# Designing an antibody Fv against a phage recombinase

The target is a RecA/RadA family phage recombinase from Methanococcus maripaludis, or possibly one domain of it. The site is a patch of strands and loops that mixes charged and hydrophobic side chains. Nothing here is measured: all structures and outcomes are computed predictions.

Target sequence: MSVPPISGTLPTAQAPNTLVQLSSGNIVPATAGTTPVIQGILSPSGTKDEDGNIAAGTMANMEWFGVQIVKIKDGETIVAGDLINADPTTFEAIKDNVNGVFEVVRVRGSYADVWFK

Starting Fv: VH: DVQLQESGPSLVKPSQTLSLTCSVTGDSIDVNGWSWIRKFPGNRLEYMGYVMLSGYIGYNPSLKSRISITRDTSKNQYYLDLNSVTTEDTATYYCANRNLDYWGQGTLVTVSA VL: DIVLTQSPATLSVTPGNSVSLSCRASQSVRSEFHWYQQKSHESPRLLIKAASTRMSGIPSRFSGSGSGTDFTLSINSVETEDFGMYFCQQNYDNPFTFGGGTKLEIK

This is the structural model for those sequences.
């Protein structure tokens, strides 16, 4: 049974399939670092701007449950069984077996299937 | 608090299968990763492998033909099977979480004819 | 496999003096690197995670530094309870590996 995404305003443009959280009803970038706050990914279904990002100031969707597709930051060597964190600049998945919160279940090219449980 | 306890035989004959159980209390095994480590005589530690929340297993390649790690979430236990043991498998075996901040007390397993 | 080389193998020290233990990785592990203490008849105890983060309950005389390939555990003013084995460990790439250990003993 599918779980619906959570909708919210996206104040700042952000690439689809990158890591996000909720703040005061808005969808905002995930918090990176040693105490990350990651609640889901930014759905690619939103309105895109000229650069292919989900457009700032629009209503967007966060996918927050089950296996979700996350863009891997270029240069990362992520494999199944790794934990991920958010890159502090791009909010793509980076390998972090120390502070990471979500398990990679499969890698497909430059994307990881990540289990949001 | 999380606690881990190893159980199983202390003596195993060569060519047999070494089977150990780790019982976990204070946390559910399906929300973390869990591992087996052994310490040989002479203070050498070896990370044998781990099982993740999804059931993904990362084995040490040096053991991959002989090792099996499994879990039973209904009993909150996970298991080590090491096949075809030799005297060189004599060690103290520990269970721990994947990132090794919680350890069991260890159980000595001697492999001897 | 990533090889962790600890030096020295044995370190004899008079209580009250300070020591440093070295661990070198054969390739970069970034900061996915940890220090453990193991006293006789006990399980290993995590002292320092992620190269420099002291775990709760670990005395402030313990500190860790380094990144990439070269790592140091420092113990200021060694106390009698500190004697035992010290191991470094990486969990960057499978198989995860330990160093060979440094025995800290009374001089």
């Amino acid at each position: 049974m599918s779980v619906p995404p959570i909708s919210g305003t996206l104040p700042t443009a952000q690439a689809p399939n990158t890591l996000v959280q909720l703040s005061s009803g808005n969808i905002v970038p995930a918090t990176a670092g040693t105490t990350p706050v990651i609640q889901g990914i930014l759905s690619p279904s939103g309105t895109k701007d000229e650069d292919g990002n989900i457009a700032a100031g629009t209503m967007a969707n966060m996918e927050w449950f089950g296996v979700q597709i996350v863009k891997i930051k270029d240069g990362e060597t992520i494999v199944a069984g790794d934990l991920i964190n958010a890159d502090p600049t791009t909010f793509e998945a980076i390998k972090d077996n120390v502070n990471g919160v979500f398990e990679v279940v499969r890698v497909r090219g430059s994307y990881a299937d990540v289990w949001f449980k | 608090d999380v606690q881990l306890q190893e159980s199983g035989p202390s003596l195993v004959k060569p060519s047999q299968t070494l089977s150990l159980t780790c019982s976990v209390t204070g946390d559910s095994i399906d929300v973390n990763g869990w591992s087996w480590i052994r310490k040989f005589p002479g203070n050498r530690l070896e990370y044998m492998g781990y099982v993740m929340l999804s059931g993904y297993i990362g084995y040490n390649p040096s053991l991959k033909s002989r090792i099996s790690i499994t879990r039973d979430t209904s009993k909150n236990q996970y298991y080590l099977d090491l096949n075809s043991v030799t005297t060189e498998d004599t060690a103290t075996y520990y269970c721990a979480n994947r990132n090794l901040d919680y350890w069991g007390q260890g159980t000595l397993v001697t492999v001897s004819a | 496999d990533i090889v962790l080389t600890q030096s020295p193998a044995t370190l004899s020290v008079t209580p009250g003096n300070s020591v440093s233990l070295s661990c070198r990785a054969s390739q970069s592990v970034r900061s996915e690197f940890h220090w453990y203490q193991q006293k006789s008849h006990e399980s290993p105890r995590l002292l320092i995670k992620a190269a420099s983060t002291r775990m709760s309950g670990i005395p402030s005389r313990f500190s860790g530094s380094g990144s990439g390939t070269d790592f140091t555990l420092s113990i200021n003013s060694v106390e009698t309870e500190d004697f035992g084995m010290y191991f470094c460990q990486q969990n960057y790439d499978n198989p995860f590996t330990f160093g060979g250990g440094t025995k800290l003993e009374i001089k």

Numbering is sequential along each chain, without an antibody scheme. Heavy-chain CDR-H2 covers target Ala80, Gly81, Leu83, Glu103 and Trp115. CDR-H3 and the light chain meet the target loop from Lys95 to Val98, and further contacts reach target Glu76 and Lys117. Each variant is built on the working design, the best one so far, and compared with it.

1. With heavy-chain Tyr56Leu and light-chain Tyr92Trp, the complex is predicted to be much looser than with the working design. Heavy-chain Tyr56 lies against target Ala80 and Gly81, while light-chain Tyr92 rests on target Lys95 and hydrogen-bonds to it through the backbone. One ring is removed and the other enlarged, but the variant has no reliable pose to show which matters.

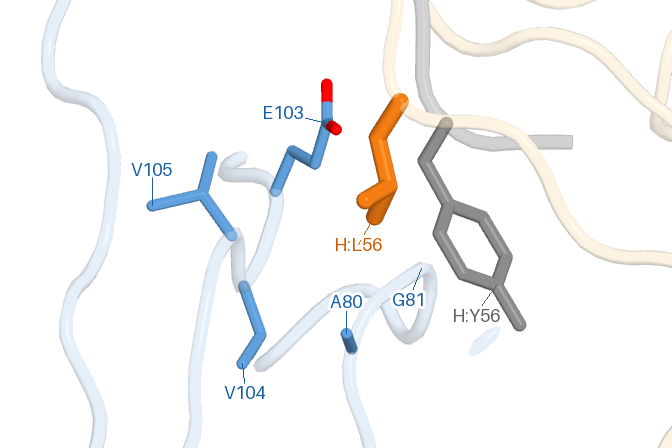
Heavy-chain Tyr56Leu, with the old side chain gray, the new one orange and target residues, including Ala80 and Gly81, blue. Throughout, dashed lines are the polar contacts of just the one model drawn; only those that persist from model to model count as bonds in the text.

2. Light-chain Asn91Gly behaves in the prediction as a compromised binder. The backbone hydrogen bond from this CDR-L3 position to target Asn97 disappears, as do CDR-H3's bonds to the backbone of target Gly81 and Asn97. Heavy-chain Tyr56 gains a bond to target Ala80. Glycine's flexibility may unsettle the neighboring loops.

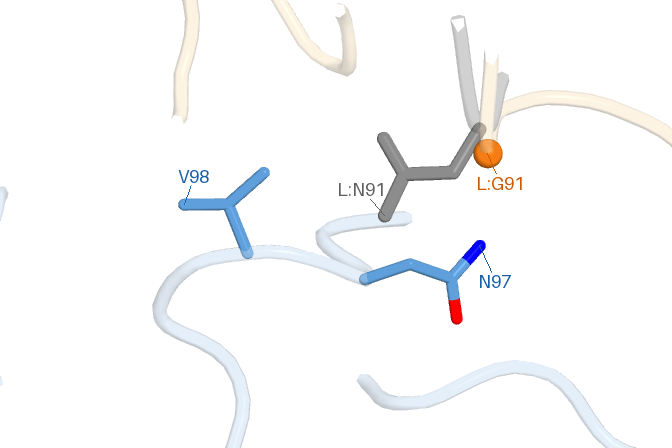
Light-chain Asn91Gly beside target Asn97 and Val98.

3. With heavy-chain Ser54Met and Arg98Ile, predicted binding falls far below that of the working design. Ser54 hydrogen-bonds to target Glu103, and Arg98 to target Gly81 and Asn97. Neither hydrophobic replacement can supply side-chain bonds like these, a plausible cause, although the new arrangement is uncertain.

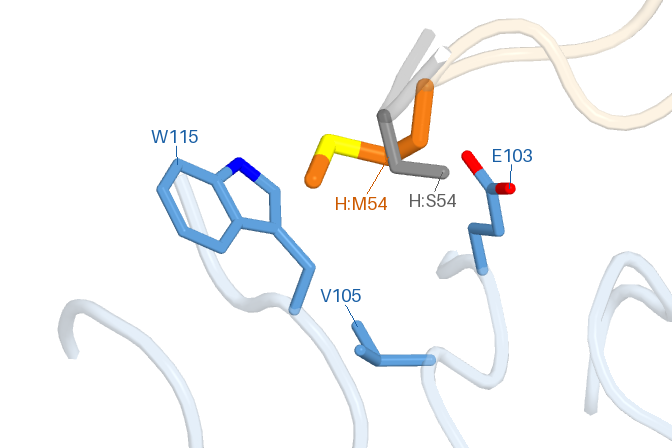
Heavy-chain Ser54Met near target Glu103, Val105 and Trp115.

4. With light-chain His34Trp, the binder's modelled hold loosens greatly. His34, in CDR-L1, sits against target Val98. The variant cannot be placed with confidence, so crowding by the larger indole ring is only a guess.

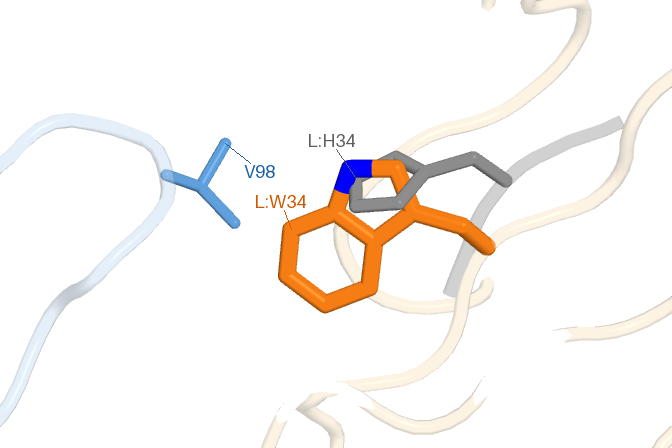
Light-chain His34Trp next to target Val98.

5. The variant with heavy-chain Asp30Glu and Tyr50Ile is predicted to bind less avidly than the working design. The backbone of Asp30, in CDR-H1, hydrogen-bonds to target Lys117, and Tyr50, in CDR-H2, grazes target Gly81. No dependable pose emerges, and the old contacts do not explain the loss.

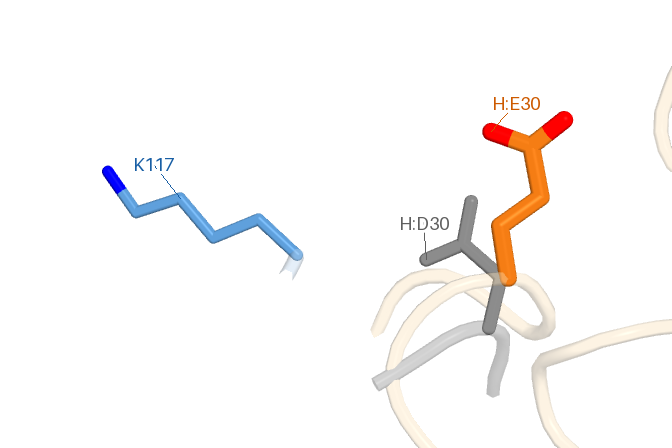
Heavy-chain Asp30Glu with target Lys117.

6. The complex bearing heavy-chain Met52Leu and light-chain Asp93Trp is expected to be far looser. Heavy-chain Met52 nestles against target Leu83 and Glu103, and light-chain Asp93 forms a salt bridge with target Lys95. Tryptophan cannot keep that charge pairing, and branched leucine may fit differently from flexible methionine. The new contacts are unresolved, and either change could be responsible.

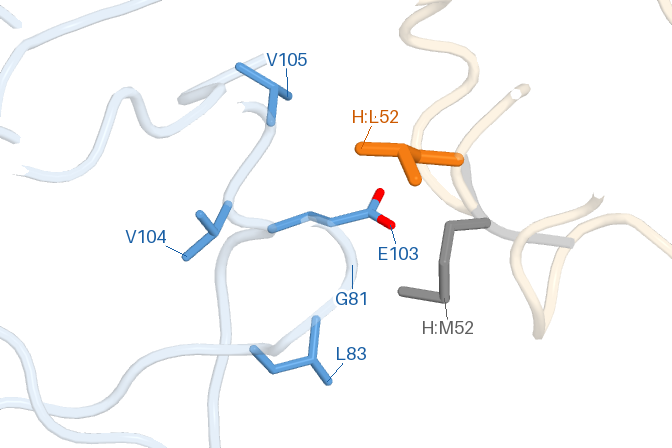
Heavy-chain Met52Leu among target Gly81, Leu83 and Glu103.

7. Heavy-chain Leu53Pro is predicted to be an improved binder. Proline keeps leucine's contact with target Trp115 but loses the backbone hydrogen bond to target Glu103, so contacts alone do not explain the gain. Its ring may stiffen CDR-H2 in a suitable shape. The change enters the working design, which until now has been the starting Fv.

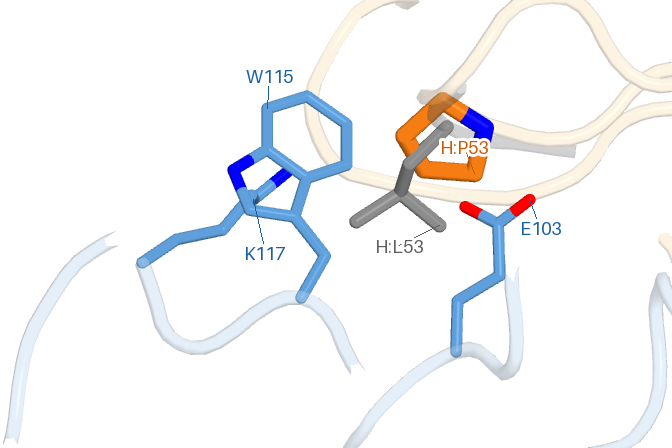
Heavy-chain Leu53Pro beside target Glu103, Trp115 and Lys117.

8. The variant with light-chain Tyr92Ser and Asp93Pro greatly underperforms the working design in computed binding. Ser92 hydrogen-bonds to target Lys95, but the ring packing and salt bridge on that lysine are gone, and Pro93 finds no stable partner. Heavy-chain Arg98 and light-chain Asn91 also lose bonds, to target Gly81 and Asn97 respectively, suggesting a disturbance that spreads.

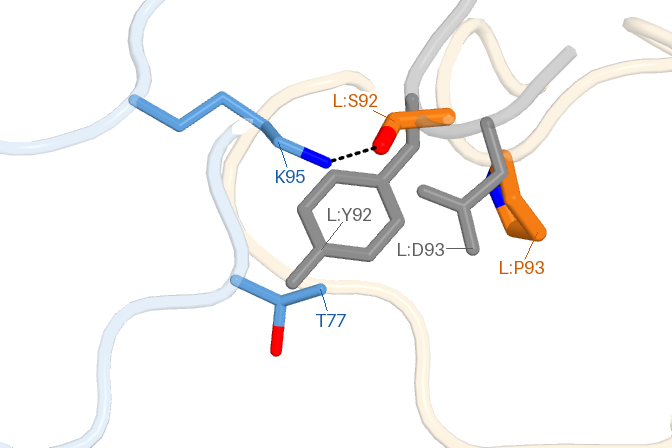
Light-chain Tyr92Ser and Asp93Pro near target Thr77 and Lys95.

9. With heavy-chain Ser54Asp and light-chain Ser31Asn, the hold on the target is expected to loosen sharply. Heavy-chain Ser54 bonds to target Glu103, whereas light-chain Ser31 only brushes target Val98. An aspartate beside that glutamate could be repelled, but there is no trustworthy pose, and neither change is tested alone.

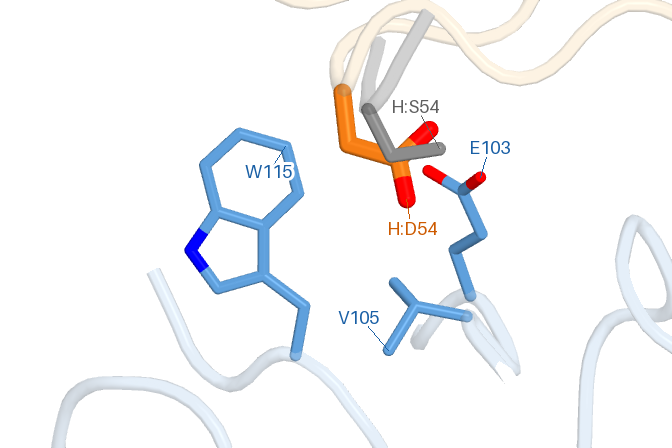
Heavy-chain Ser54Asp, laid onto the earlier design's pose, with target Glu103, Val105 and Trp115.

10. The variant with heavy-chain Ser54Thr and Arg98Lys is predicted to bind far less avidly. Both replacements keep their predecessors' hydrogen-bond partners. However, Thr54 leans on target Glu103 instead of Trp115, and light-chain Asn91 loses its backbone bond to target Asn97. These shifts seem modest for so large a drop; exact side-chain shape may matter at either position.

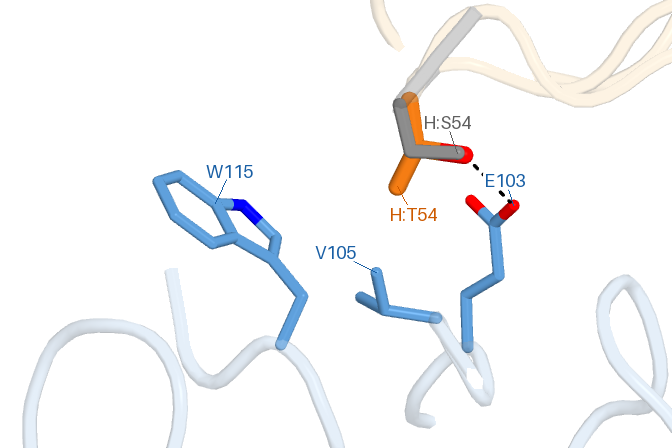
Heavy-chain Ser54Thr beside target Glu103, Val105 and Trp115.

11. With heavy-chain Asn99Leu, the modelled complex is about as tight as with the working design. Asn99, in CDR-H3, hydrogen-bonds to the backbone of target Asn97, while leucine merely skims target Asn97 and Val98. That bond appears dispensable, but the working design stays as it is.

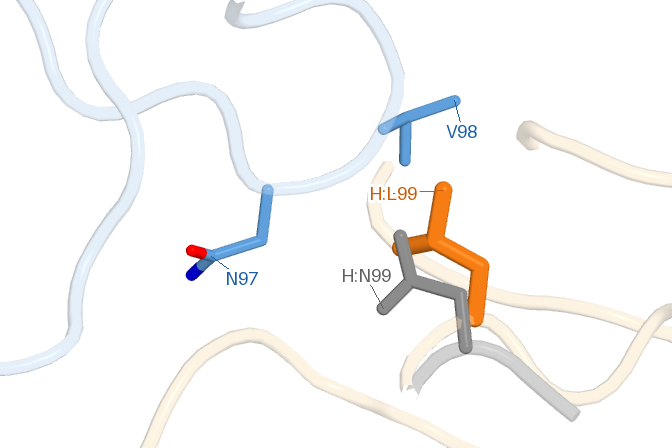
Heavy-chain Asn99Leu near target Asn97 and Val98.

12. Light-chain Glu32Met with Tyr92Phe behaves as an improved binder in the prediction. Glu32 hydrogen-bonds to target Asn97 but puts a negative charge close to target Asp96. Methionine gives up those bonds and lies along target Lys95 to Val98, while Phe92 keeps tyrosine's contacts with target Lys95. Relief of repulsion is a reasonable inference, though the gain belongs to the pair. Both changes are carried forward.

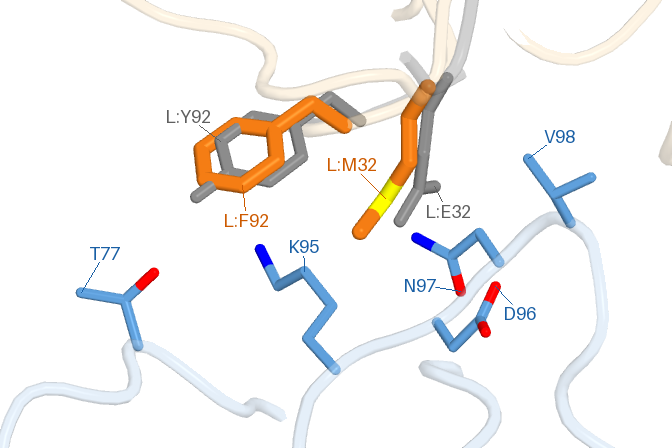
Light-chain Glu32Met and Tyr92Phe along target Lys95, Asp96, Asn97 and Val98.

13. With heavy-chain Pro53Tyr and light-chain Phe92Trp, modelled binding falls far short of the working design's. Heavy-chain Pro53 by now touches the target only lightly; tyrosine presses against target Phe102, Glu103, Trp115 and Lys117 and adds hydrogen bonds. Light-chain Trp92 retains the contacts with target Lys95. The richer contacts do not explain the loss, which might reflect bulk at either position or lost loop rigidity.

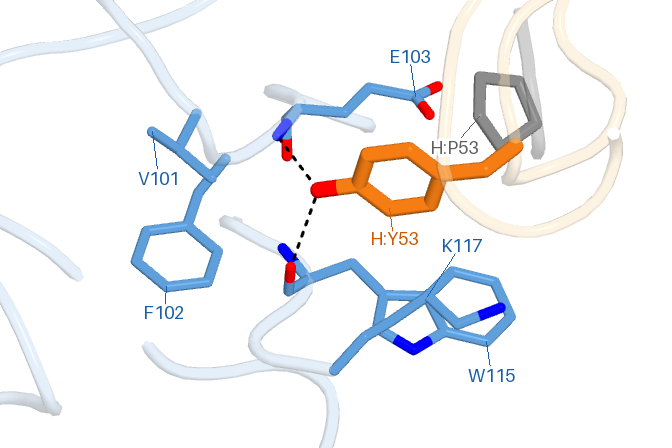
Heavy-chain Pro53Tyr among target Phe102, Glu103, Trp115 and Lys117.

14. With heavy-chain Tyr50Phe and Asn99Leu, the predicted hold tightens. Phe50, like tyrosine, hardly reaches target Gly81, and Leu99 again gives up the bond to target Asn97. Light-chain Phe92 gains a backbone bond to that same asparagine, perhaps because the loops settle differently. Asn99Leu alone is neutral in variant 11, which hints at a role for Phe50, but the background has since changed. Both changes join the working design.

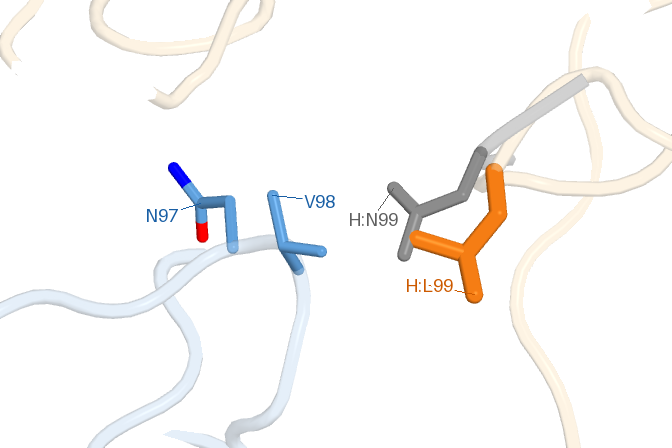
Heavy-chain Asn99Leu alongside target Asn97 and Val98.

15. The variant with heavy-chain Met52Leu and Tyr56Trp is predicted to bind less avidly. Leu52 keeps contact with target Glu103 but trades target Leu83 for Gly81, and Trp56 covers the same residues as tyrosine. Heavy-chain Arg98 now rests on target Leu83 and loses its bond to target Asn97. That rearrangement may be costly, but it cannot be assigned to one change.

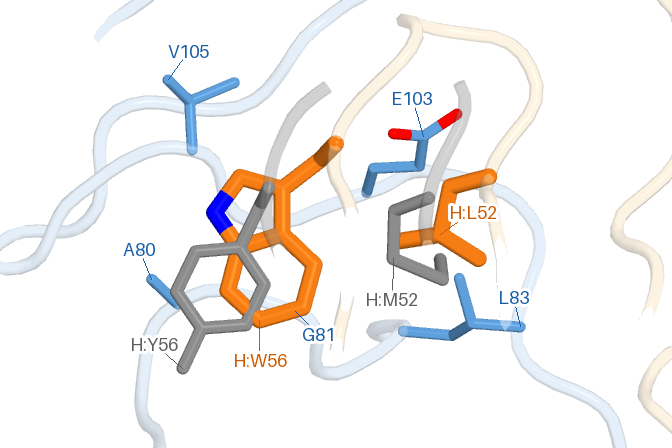
Heavy-chain Tyr56Trp and Met52Leu near target Ala80, Gly81, Leu83 and Glu103.

16. The complex bearing heavy-chain Tyr56Leu is expected to be about as tight as with the working design, which is retained. Leucine keeps contact with target Ala80 but not Gly81, and heavy-chain Arg98 loses its bond to target Asn97. Neither the ring nor that bond seems essential, so the bond alone is unlikely to explain variant 15. Suspicion in variant 1 shifts toward light-chain Tyr92Trp, although the backgrounds differ.

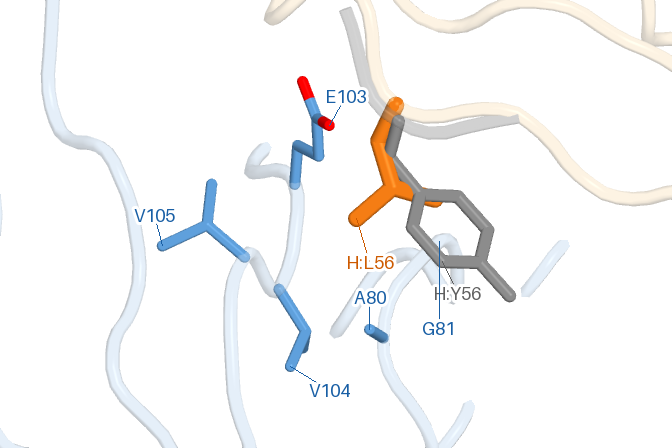
Heavy-chain Tyr56Leu beside target Ala80 and Gly81.

17. Light-chain Arg30His is computed to be a compromised binder. Arg30, in CDR-L1, forms a salt bridge with target Glu76, whereas histidine makes no lasting contact. Being shorter and mostly uncharged, it probably cannot replace arginine, which stays.

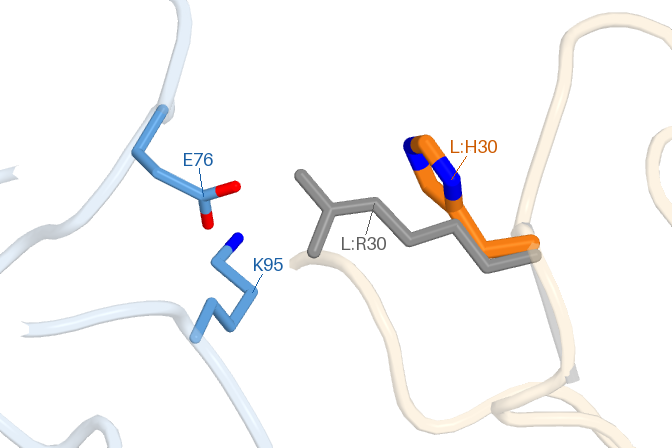
Light-chain Arg30His with target Glu76 and Lys95.

The best design overall is variant 14, carrying heavy-chain Tyr50Phe, Leu53Pro and Asn99Leu with light-chain Glu32Met and Tyr92Phe. It is predicted to bind far better than the starting Fv, and its interface is modelled with confidence.

Final Fv: VH: DVQLQESGPSLVKPSQTLSLTCSVTGDSIDVNGWSWIRKFPGNRLEYMGFVMPSGYIGYNPSLKSRISITRDTSKNQYYLDLNSVTTEDTATYYCANRLLDYWGQGTLVTVSA VL: DIVLTQSPATLSVTPGNSVSLSCRASQSVRSMFHWYQQKSHESPRLLIKAASTRMSGIPSRFSGSGSGTDFTLSINSVETEDFGMYFCQQNFDNPFTFGGGTKLEIK

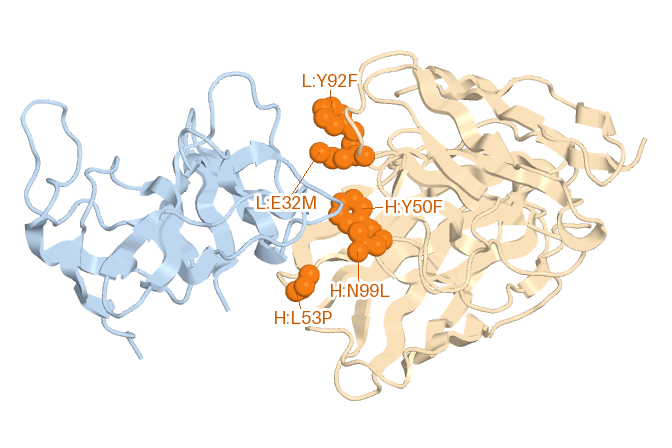
The whole final complex, with the target pale blue, the binder pale orange and side chains that differ from the start as orange spheres.

On the light chain, the predictions favor complementary charges: Arg30 for target Glu76 and Asp93 for target Lys95. Along the target loop from Lys95 to Val98, they prefer neutral Met32 together with aromatic Phe92, with Asn91 and His34 left in place.

On the heavy chain, they favor flexible Met52 against target Leu83, small polar Ser54 at target Glu103, and Arg98 bonding to the backbone of target Gly81, although these positions are only tested in paired changes. Proline is preferred at 53, position 56 accepts tyrosine or leucine, and hydrophobic Phe50 and Leu99 help as a pair.

The predictions suggest avoiding acidic side chains beside target Asp96 or Glu103, broken salt bridges and glycine at light-chain 91. Added bulk also looks risky: every variant that introduces tryptophan is predicted to bind worse, even one that makes more contact with the target.